This talk is about a nanobody designed against bacterial acyl carrier protein, with both chains numbered sequentially from their first residue.

Target, acyl carrier protein: MEIANQVRAFITENFYLDDSFELKDKSSLLDTGVVDSTGMLELIAHIEGAFDIEIDDDEMIPENLDSIASAADFVKKKLAEKS

Starting nanobody: QVQLQESGGGLVQAGGSLRLSCTTSGLELSDYLLSWFRQAPGEEREFVGAIRGRSGTTDYADSVKGRFTISRDNAKNTFYLQMNSLKTEDTAVYYCAAGRGILGLRVSAYDYWGQGTQVTVSS

Predicted starting complex, target first:
Amino acid sequence: MEIANQVRAFITENFYLDDSFELKDKSSLLDTGVVDSTGMLELIAHIEGAFDIEIDDDEMIPENLDSIASAADFVKKKLAEKS
Amino acid sequence: QVQLQESGGGLVQAGGSLRLSCTTSGLELSDYLLSWFRQAPGEEREFVGAIRGRSGTTDYADSVKGRFTISRDNAKNTFYLQMNSLKTEDTAVYYCAAGRGILGLRVSAYDYWGQGTQVTVSS
């Protein structure tokens, strides 16, 4: 999935991952420790910039953003709302 | 009704330790992000640290890393802040909070707040 691949690329380029660790699309980014609270803020800012969307405070919840899969689905929803 | 109540605040000498408790009712801790904030007079509330209720994963402000530890006991509906190596800069009213937001450092992540407990660190 194109959006999911872009999100994965940002995470792997900007946060430490052990070479033996496989970050699955549905894995919790916070619970696995891949992204801490400050890193989640950076990820959100990247997503807003990369996809030209605005994420409101009430949308900043784990259901929307705590995995590659959730974030990709959320971005698709936000892009559909723009058009 | 959801309620959060802090306890354990007080006066302590620099270098000392205190343990704060946040007793909750009306919520299941495993469903929430649980946090401590603090506020000195004339300042905004400052993030201290958070624990995810289900996983126990923690995050801390840089100013308290290595000195403060958050833990929770989901069966007792209580979570804690263990404060060691206290400094006069740690003097503040400490608040516990719970919410469903993902950005634990932001007050907007939290739906429920305690009333606060004073911690005073004397030199």

Every structure and every binding outcome here is a computed prediction of interface quality, and none of it has been tested in the laboratory.

The first variant carried T57R/G101H/G104P, one substitution in CDR2 and two in CDR3. It was a better predicted binder than the starting design and became the parent sequence. T57 had only grazed the target's L30 and D31; the side chain of R57 hydrogen-bonded to the backbone of D31 and T32 and packed against G33. H101 hydrogen-bonded to D57, backbone included, where G101 had made only slight contacts, and P104 packed against S37. The binder's R52 lost its salt bridges to D31 and D66, so the gain had a cost. My inference is that longer, polar side chains suited this acidic surface, but the three changes were not separated.

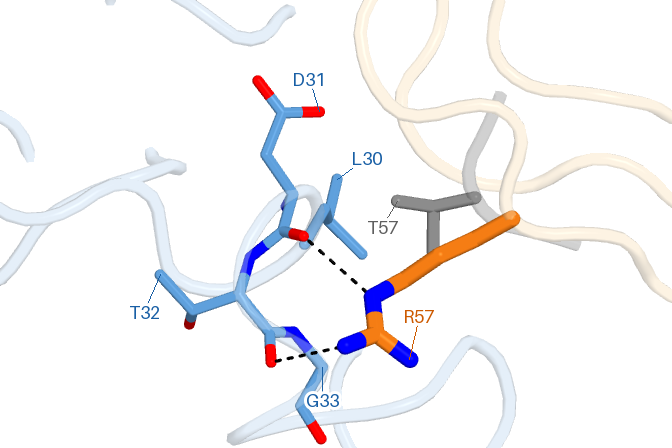
T57R beside the target's L30, D31, T32 and G33, with the old side chain in gray, the new one in orange and the target in blue. Throughout, dashed lines are the polar contacts of just the one model drawn; the description keeps to bonds found in a majority of the models.

Next came H101F, a single substitution in CDR3. Computed binding went down sharply, and the parent sequence stayed. H101 had hydrogen-bonded to the target's D57 and packed on D57 and M60. For F101 the model gave no arrangement reliable enough to read contacts from. Phenylalanine is aromatic too, but its side chain cannot hydrogen-bond to an aspartate, which probably matters here.

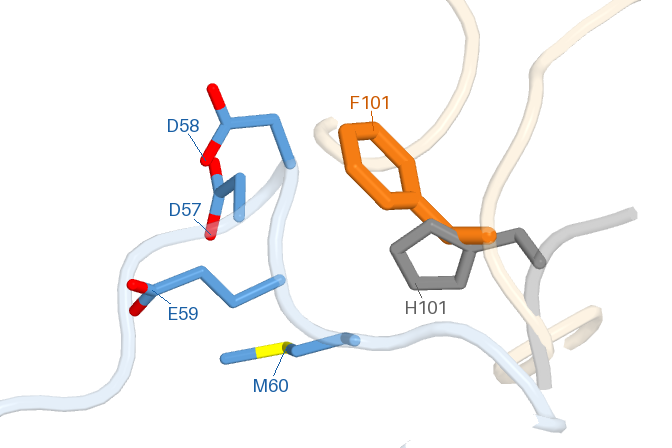
H101F near the target's D57, D58, E59 and M60.

The variant after that was I102R, one position along in CDR3. The modelled interface deteriorated badly, so the substitution was dropped. I102 had been buried among the target's L30, M60, I61, P62 and L65, while its backbone paired with that of M60. No dependable pose came back for R102. A likely reason is that a charged side chain is poorly suited to such greasy surroundings.

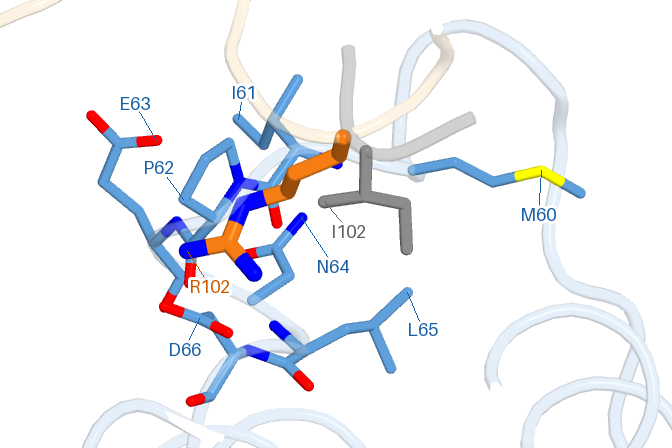
I102R, laid onto the earlier design's pose, near the target's M60, I61, P62, E63, N64, L65 and D66.

Then L103S/R106F changed two more CDR3 positions together. It was a far poorer predicted binder, and the parent sequence held. L103 had packed against the target's M40, L41 and I44, and R106 had formed a salt bridge with D57. Serine offers little hydrophobic surface and phenylalanine has no charge, so both contacts were plausibly weakened. The model was too unsure of the pose to confirm that, or to say which change did more harm.

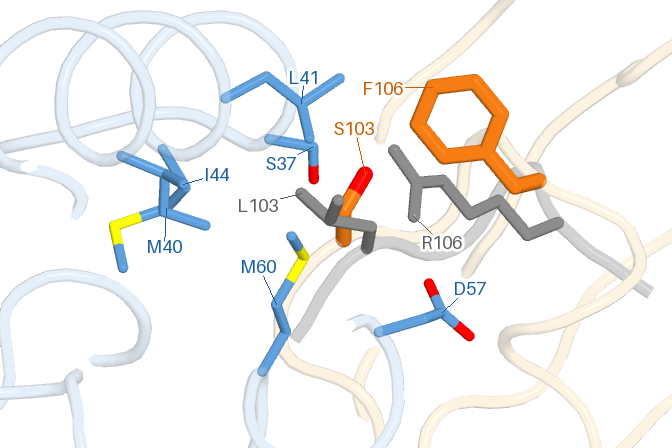
L103S and R106F near the target's S37, M40, L41, I44, D57 and M60.

R100L/L103N/P104I was a triple substitution in CDR3. Predicted affinity was much lower, and nothing was carried forward. In the parent sequence, R100 made a salt bridge with the target's E63, L103 sat on M40, L41 and I44, and P104 touched S37. The new side chains had no trustworthy placement. Losing a charge opposite E63 and putting a polar asparagine against a hydrophobic patch are both reasonable suspects, but the variant cannot tell them apart.

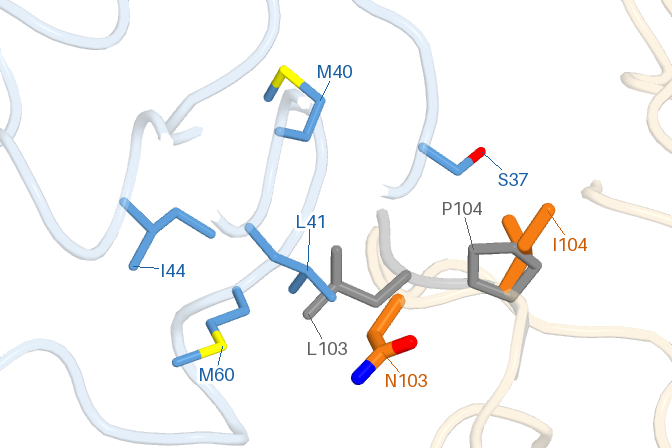
L103N and P104I near the target's S37, M40, L41, I44 and M60.

L105M was a lone CDR3 substitution. It was predicted to improve binding, and M105 entered the parent sequence. The contacts say little about why: L105 had no lasting contact with the target, and M105 only brushed S37. Both side chains are hydrophobic and similar in size, so the cause remains open.

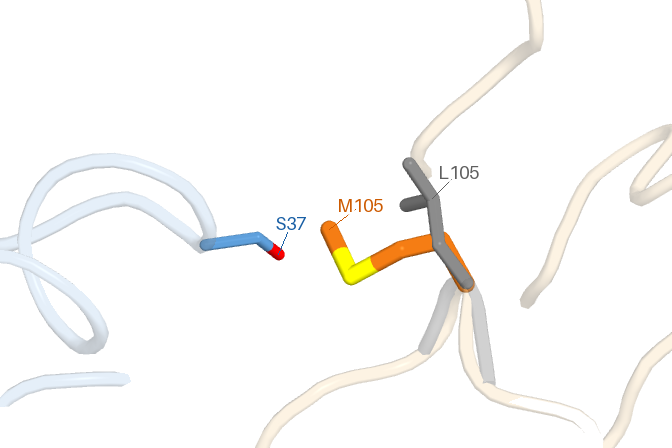
L105M beside the target's S37.

D59Q/H101L/S108R combined one CDR2 change with two in CDR3. The modelled interface deteriorated severely, and the parent sequence was kept. D59 had hydrogen-bonded to the target's S37, while H101 and S108 had both hydrogen-bonded to D57. No reliable pose showed what replaced those bonds. Leucine's side chain cannot hydrogen-bond, which may have contributed. Arginine at 108 brought a positive charge towards an acidic residue, yet that did not rescue the variant.

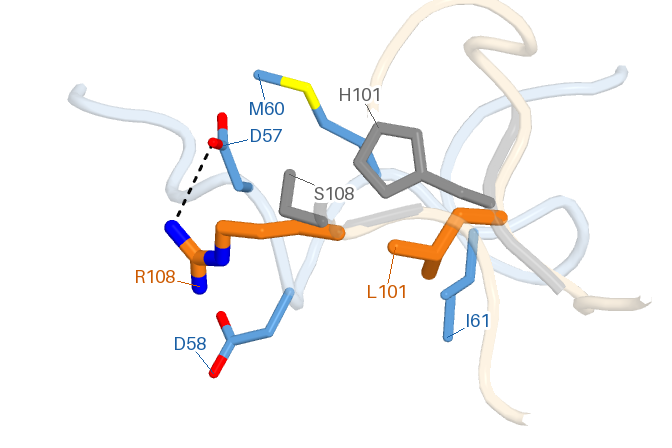
H101L and S108R near the target's D57, D58, M60 and I61.

S55E placed an acidic side chain in CDR2. Computed binding was essentially unchanged, and the parent sequence stayed as it was. S55 had packed on the target's D31, whereas E55 made only a light contact there. Over in CDR3, I102 no longer packed on I44 and P62. One might have expected a penalty for setting glutamate near an aspartate, but none appeared in the ranking.

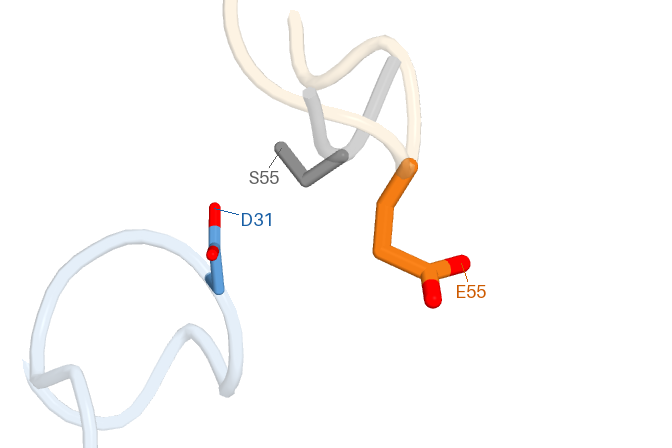
S55E beside the target's D31.

S55E/I102V paired that same CDR2 substitution with a smaller hydrophobic side chain in CDR3. This was a far better predicted binder, and both changes joined the parent sequence. V102 gave up I44 but still packed on the target's L30, M40, M60, I61, P62 and L65, and kept the backbone pairing with M60. In CDR2, the backbones of R54 and E55 now hydrogen-bonded to D31, even with E55's like charge close by. Since S55E alone had made no difference, the gain appeared only once I102V was added. Valine's smaller size may have allowed a better fit, though I102V was not tried without E55.

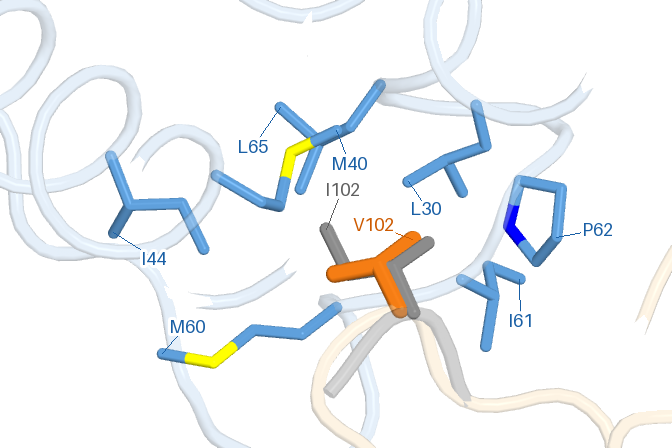
I102V near the target's L30, M40, I44, M60, I61, P62 and L65.

E55S/R57S/V102L altered two CDR2 positions and one in CDR3. It was a poorer predicted binder, and the parent sequence remained. S57 lost the hydrogen bonds that R57 had made to the backbone of the target's D31 and T32, keeping only a faint touch on L30. The backbone bonds from positions 54 and 55 to D31 vanished. L102 still packed on most of its pocket and paired with M60, but no longer reached L30. With three changes at once, the blame stayed shared.

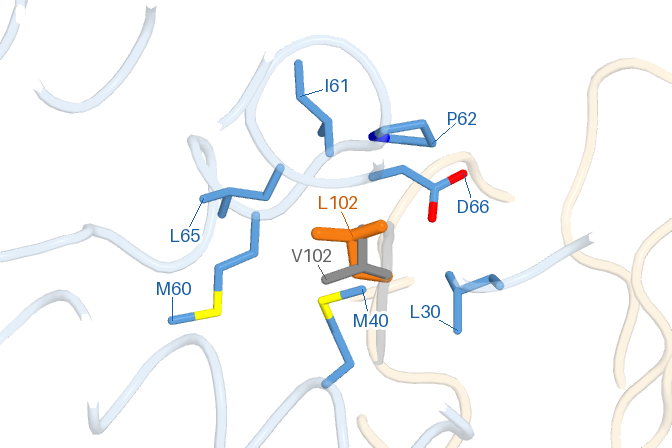
V102L near the target's L30, M40, M60, I61, P62, L65 and D66.

H101L came next, this time alone. Predicted affinity fell steeply, and H101 was retained. In the parent sequence, its side chain hydrogen-bonded to D57 and to the backbone of D57 and M60 on the target, besides packing on both residues. L101 had no dependable pose. Like phenylalanine, leucine is hydrophobic and cannot make those side-chain bonds, a plausible common thread.

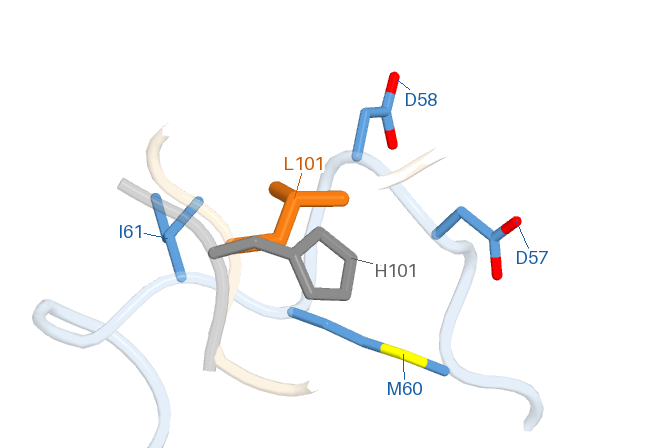
H101L near the target's D57, D58, M60 and I61.

R57S then isolated a CDR2 change already seen in company. It was predicted to impair binding, and R57 stayed. The arginine's hydrogen bonds to the backbone of the target's D31 and T32 disappeared, as did its packing on G33; S57 merely skimmed L30. The backbone bonds from R54 and E55 to D31 went too. Serine is polar but short, so it probably could not reach what arginine had reached.

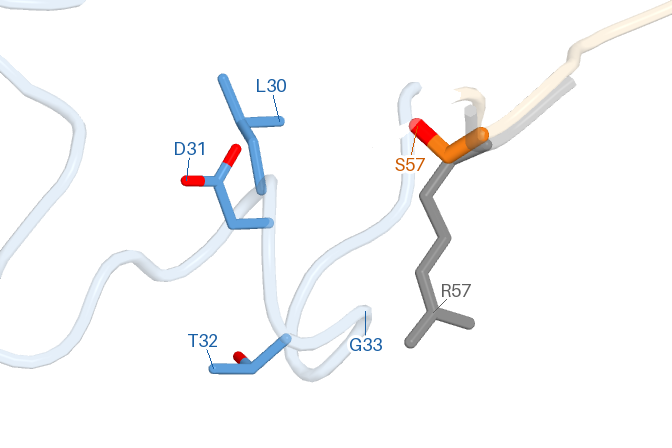
R57S near the target's L30, D31, T32 and G33.

G53D/R57L/R100L spread its changes over CDR2 and CDR3. The modelled interface was far worse, and the parent sequence was unchanged. D53 packed on the target's D31 but set another negative charge beside it. L57 also packed there, without the arginine's hydrogen bonds, and L100 kept light contact with I61 and P62 while losing M60 and E63. Repulsion between the acids and the lost polar contacts are both credible causes, which this variant leaves entangled.

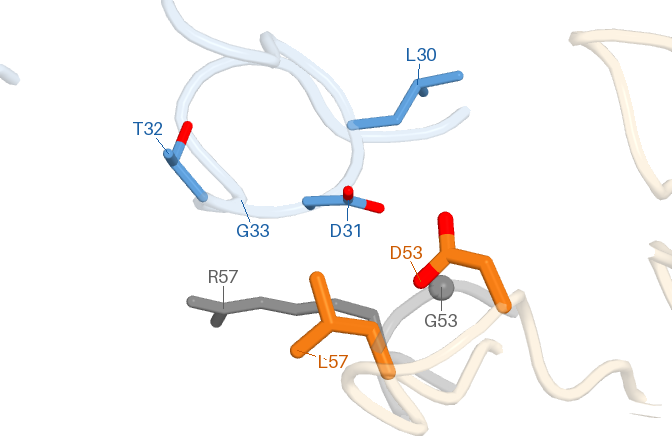
G53D and R57L near the target's L30, D31, T32 and G33.

R57K/L103I was a conservative pair, one change in each of the two loops. Even so, it was a poorer predicted binder, and neither change was adopted. K57 kept the positive charge but only grazed the target's L30 to G33, without the hydrogen bonds. I103 still packed on M40, L41 and I44. The visible losses were therefore in CDR2, which suggests that charge alone did not replace arginine, although the substitutions were never separated.

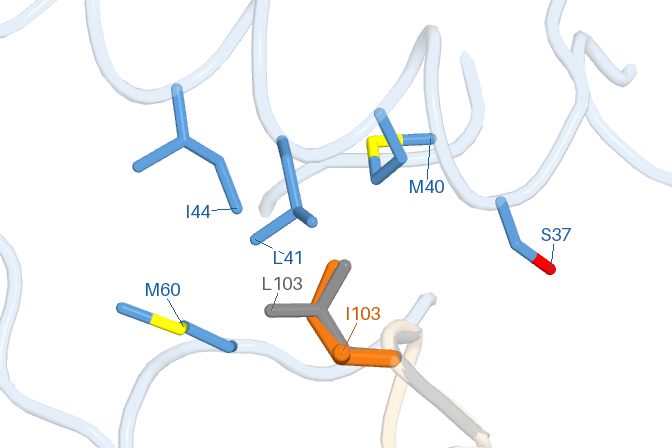
L103I near the target's S37, M40, L41, I44 and M60.

P104F was a single substitution in CDR3. Computed binding went down sharply, and P104 was kept. Contacts around the site actually increased: F104 packed on the target's L30 as well as S37, M105 packed on S37, and R52 regained a salt bridge with D31. Against that, the backbone bonds from R54 and E55 to D31 were lost. The much larger aromatic ring may have disturbed the neighbouring fit, but the contacts do not fully account for so large a drop.

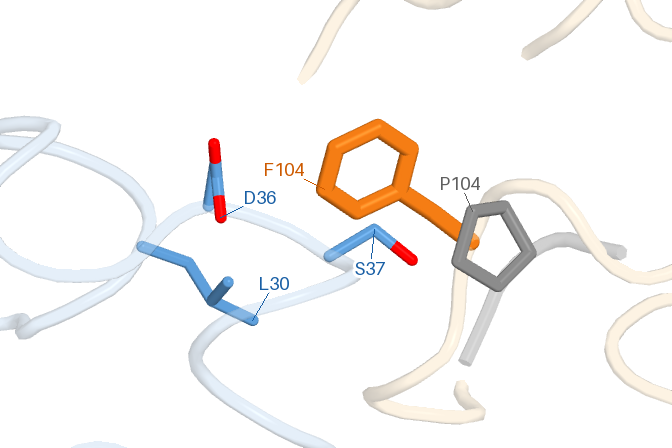
P104F near the target's L30, D36 and S37.

R57G removed the side chain at that CDR2 position altogether. It was predicted to impair binding, so R57 remained. G57 had no lasting contact with the target, and the backbone bonds from R54 and E55 to D31 were missing again. With no side chain, glycine could not supply arginine's hydrogen bonds to D31 and T32, which fits the result.

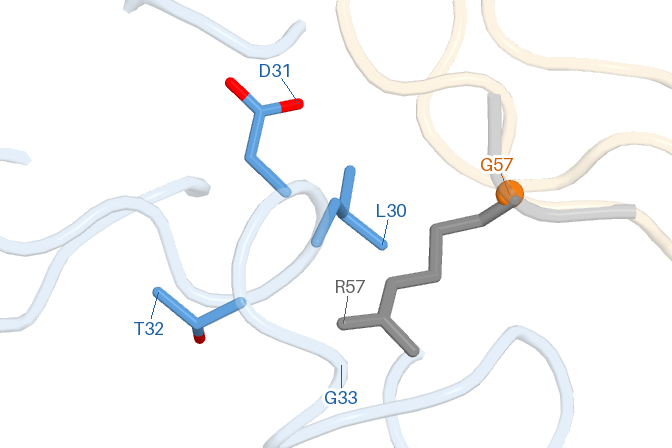
R57G near the target's L30, D31, T32 and G33.

R54S/L103V again touched both loops. Predicted affinity was lower, and the parent sequence stood. S54 only brushed the target's D31, where the backbone of R54 had hydrogen-bonded, and E55 lost its contacts there. V103 packed on L41 but no longer on M40 or I44, plausibly because valine is smaller than leucine. New packing by R57 on T32 and M105 on S37 did not make up the difference, and the two substitutions cannot be ranked.

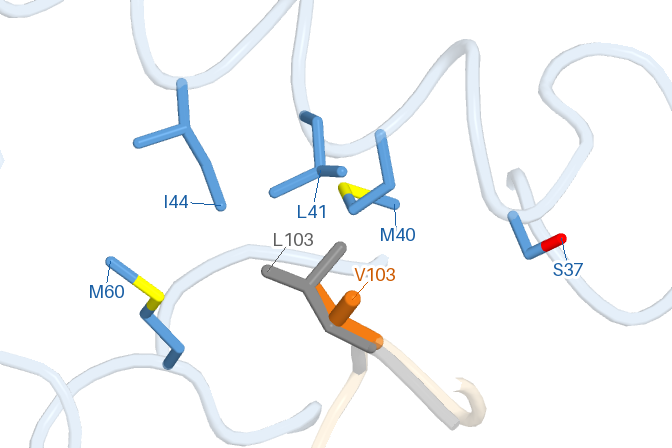
L103V near the target's S37, M40, L41, I44 and M60.

H101V/L103F/M105H changed three CDR3 positions. It was a far poorer predicted binder, and none of the three was kept. Valine could not reproduce the side-chain hydrogen bonds of H101 to the target's D57 and M60. F103 stayed hydrophobic but was bulkier than the leucine that had packed on M40, L41 and I44. Without a reliable pose, their separate effects were unreadable.

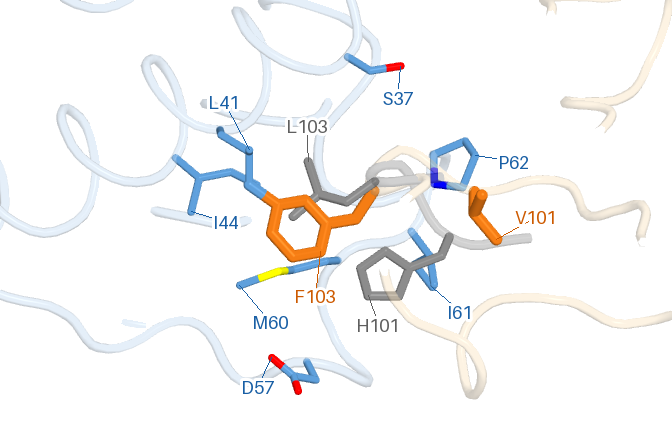
H101V and L103F near the target's S37, L41, I44, D57, M60, I61 and P62.

E55D/H101I joined a CDR2 change to one in CDR3. The modelled interface deteriorated greatly, and the parent sequence was retained. D55 kept the negative charge on a shorter side chain, while I101 lacked the hydrogen-bonding ability of H101. No confident placement was available for either. The loss resembled those of the other hydrophobic residues at 101, but E55D's share is unknown.

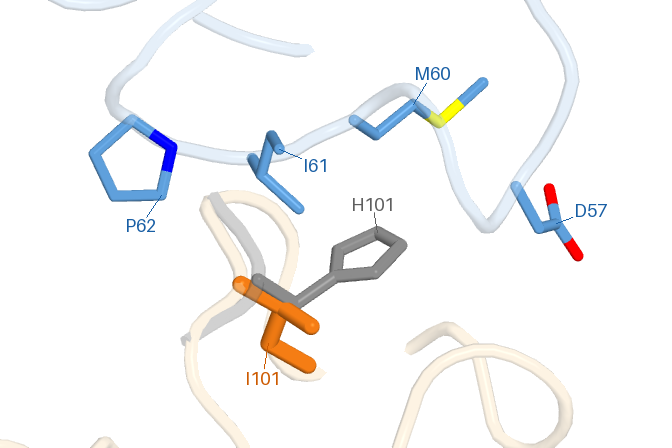
H101I near the target's D57, M60, I61 and P62.

The best design overall was therefore the S55E/I102V variant, which also carried T57R, G101H, G104P and L105M. It was a far better predicted binder than the starting nanobody.

Final nanobody: QVQLQESGGGLVQAGGSLRLSCTTSGLELSDYLLSWFRQAPGEEREFVGAIRGREGRTDYADSVKGRFTISRDNAKNTFYLQMNSLKTEDTAVYYCAAGRHVLPMRVSAYDYWGQGTQVTVSS

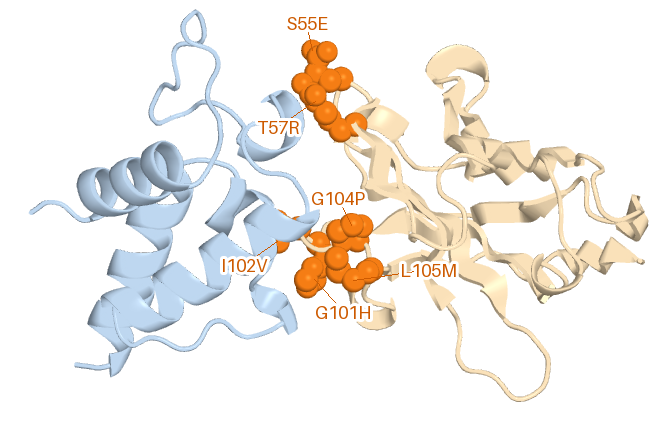
The whole final complex, with the target in pale blue, the binder in pale orange and the side chains that differ from the start as orange spheres.

So what does this target want from a binder? The predictions favor a compact hydrophobic residue at 102, facing the target's L30, M40, M60, I61, P62 and L65. Valine did best there, in the presence of E55, and charged arginine did very badly. Next door, they favor leucine at 103 against M40, L41 and I44; every alternative came with other changes, so that preference is less certain.

At 101, they favor histidine hydrogen-bonded to D57. Phenylalanine and leucine each failed alone, and valine and isoleucine fared no better in combinations. R106 and S108 also contact D57 and look worth keeping, though neither was tested singly. At 57, arginine's hydrogen bonds to the backbone of D31 and T32 appear valuable: serine and glycine each cost predicted affinity, and lysine, tested alongside L103I, did not substitute for it.

At 104, proline is the safer choice, since phenylalanine was strongly disfavored despite touching more of the target. M105 helped for reasons the contacts do not reveal. Finally, the target's acidic residues do not make charge a simple guide: E55 was tolerated beside D31, while G53D appeared only in a much poorer combination. The predictions favor specific hydrogen bonds and well-fitted hydrophobic contacts over added charge or bulk.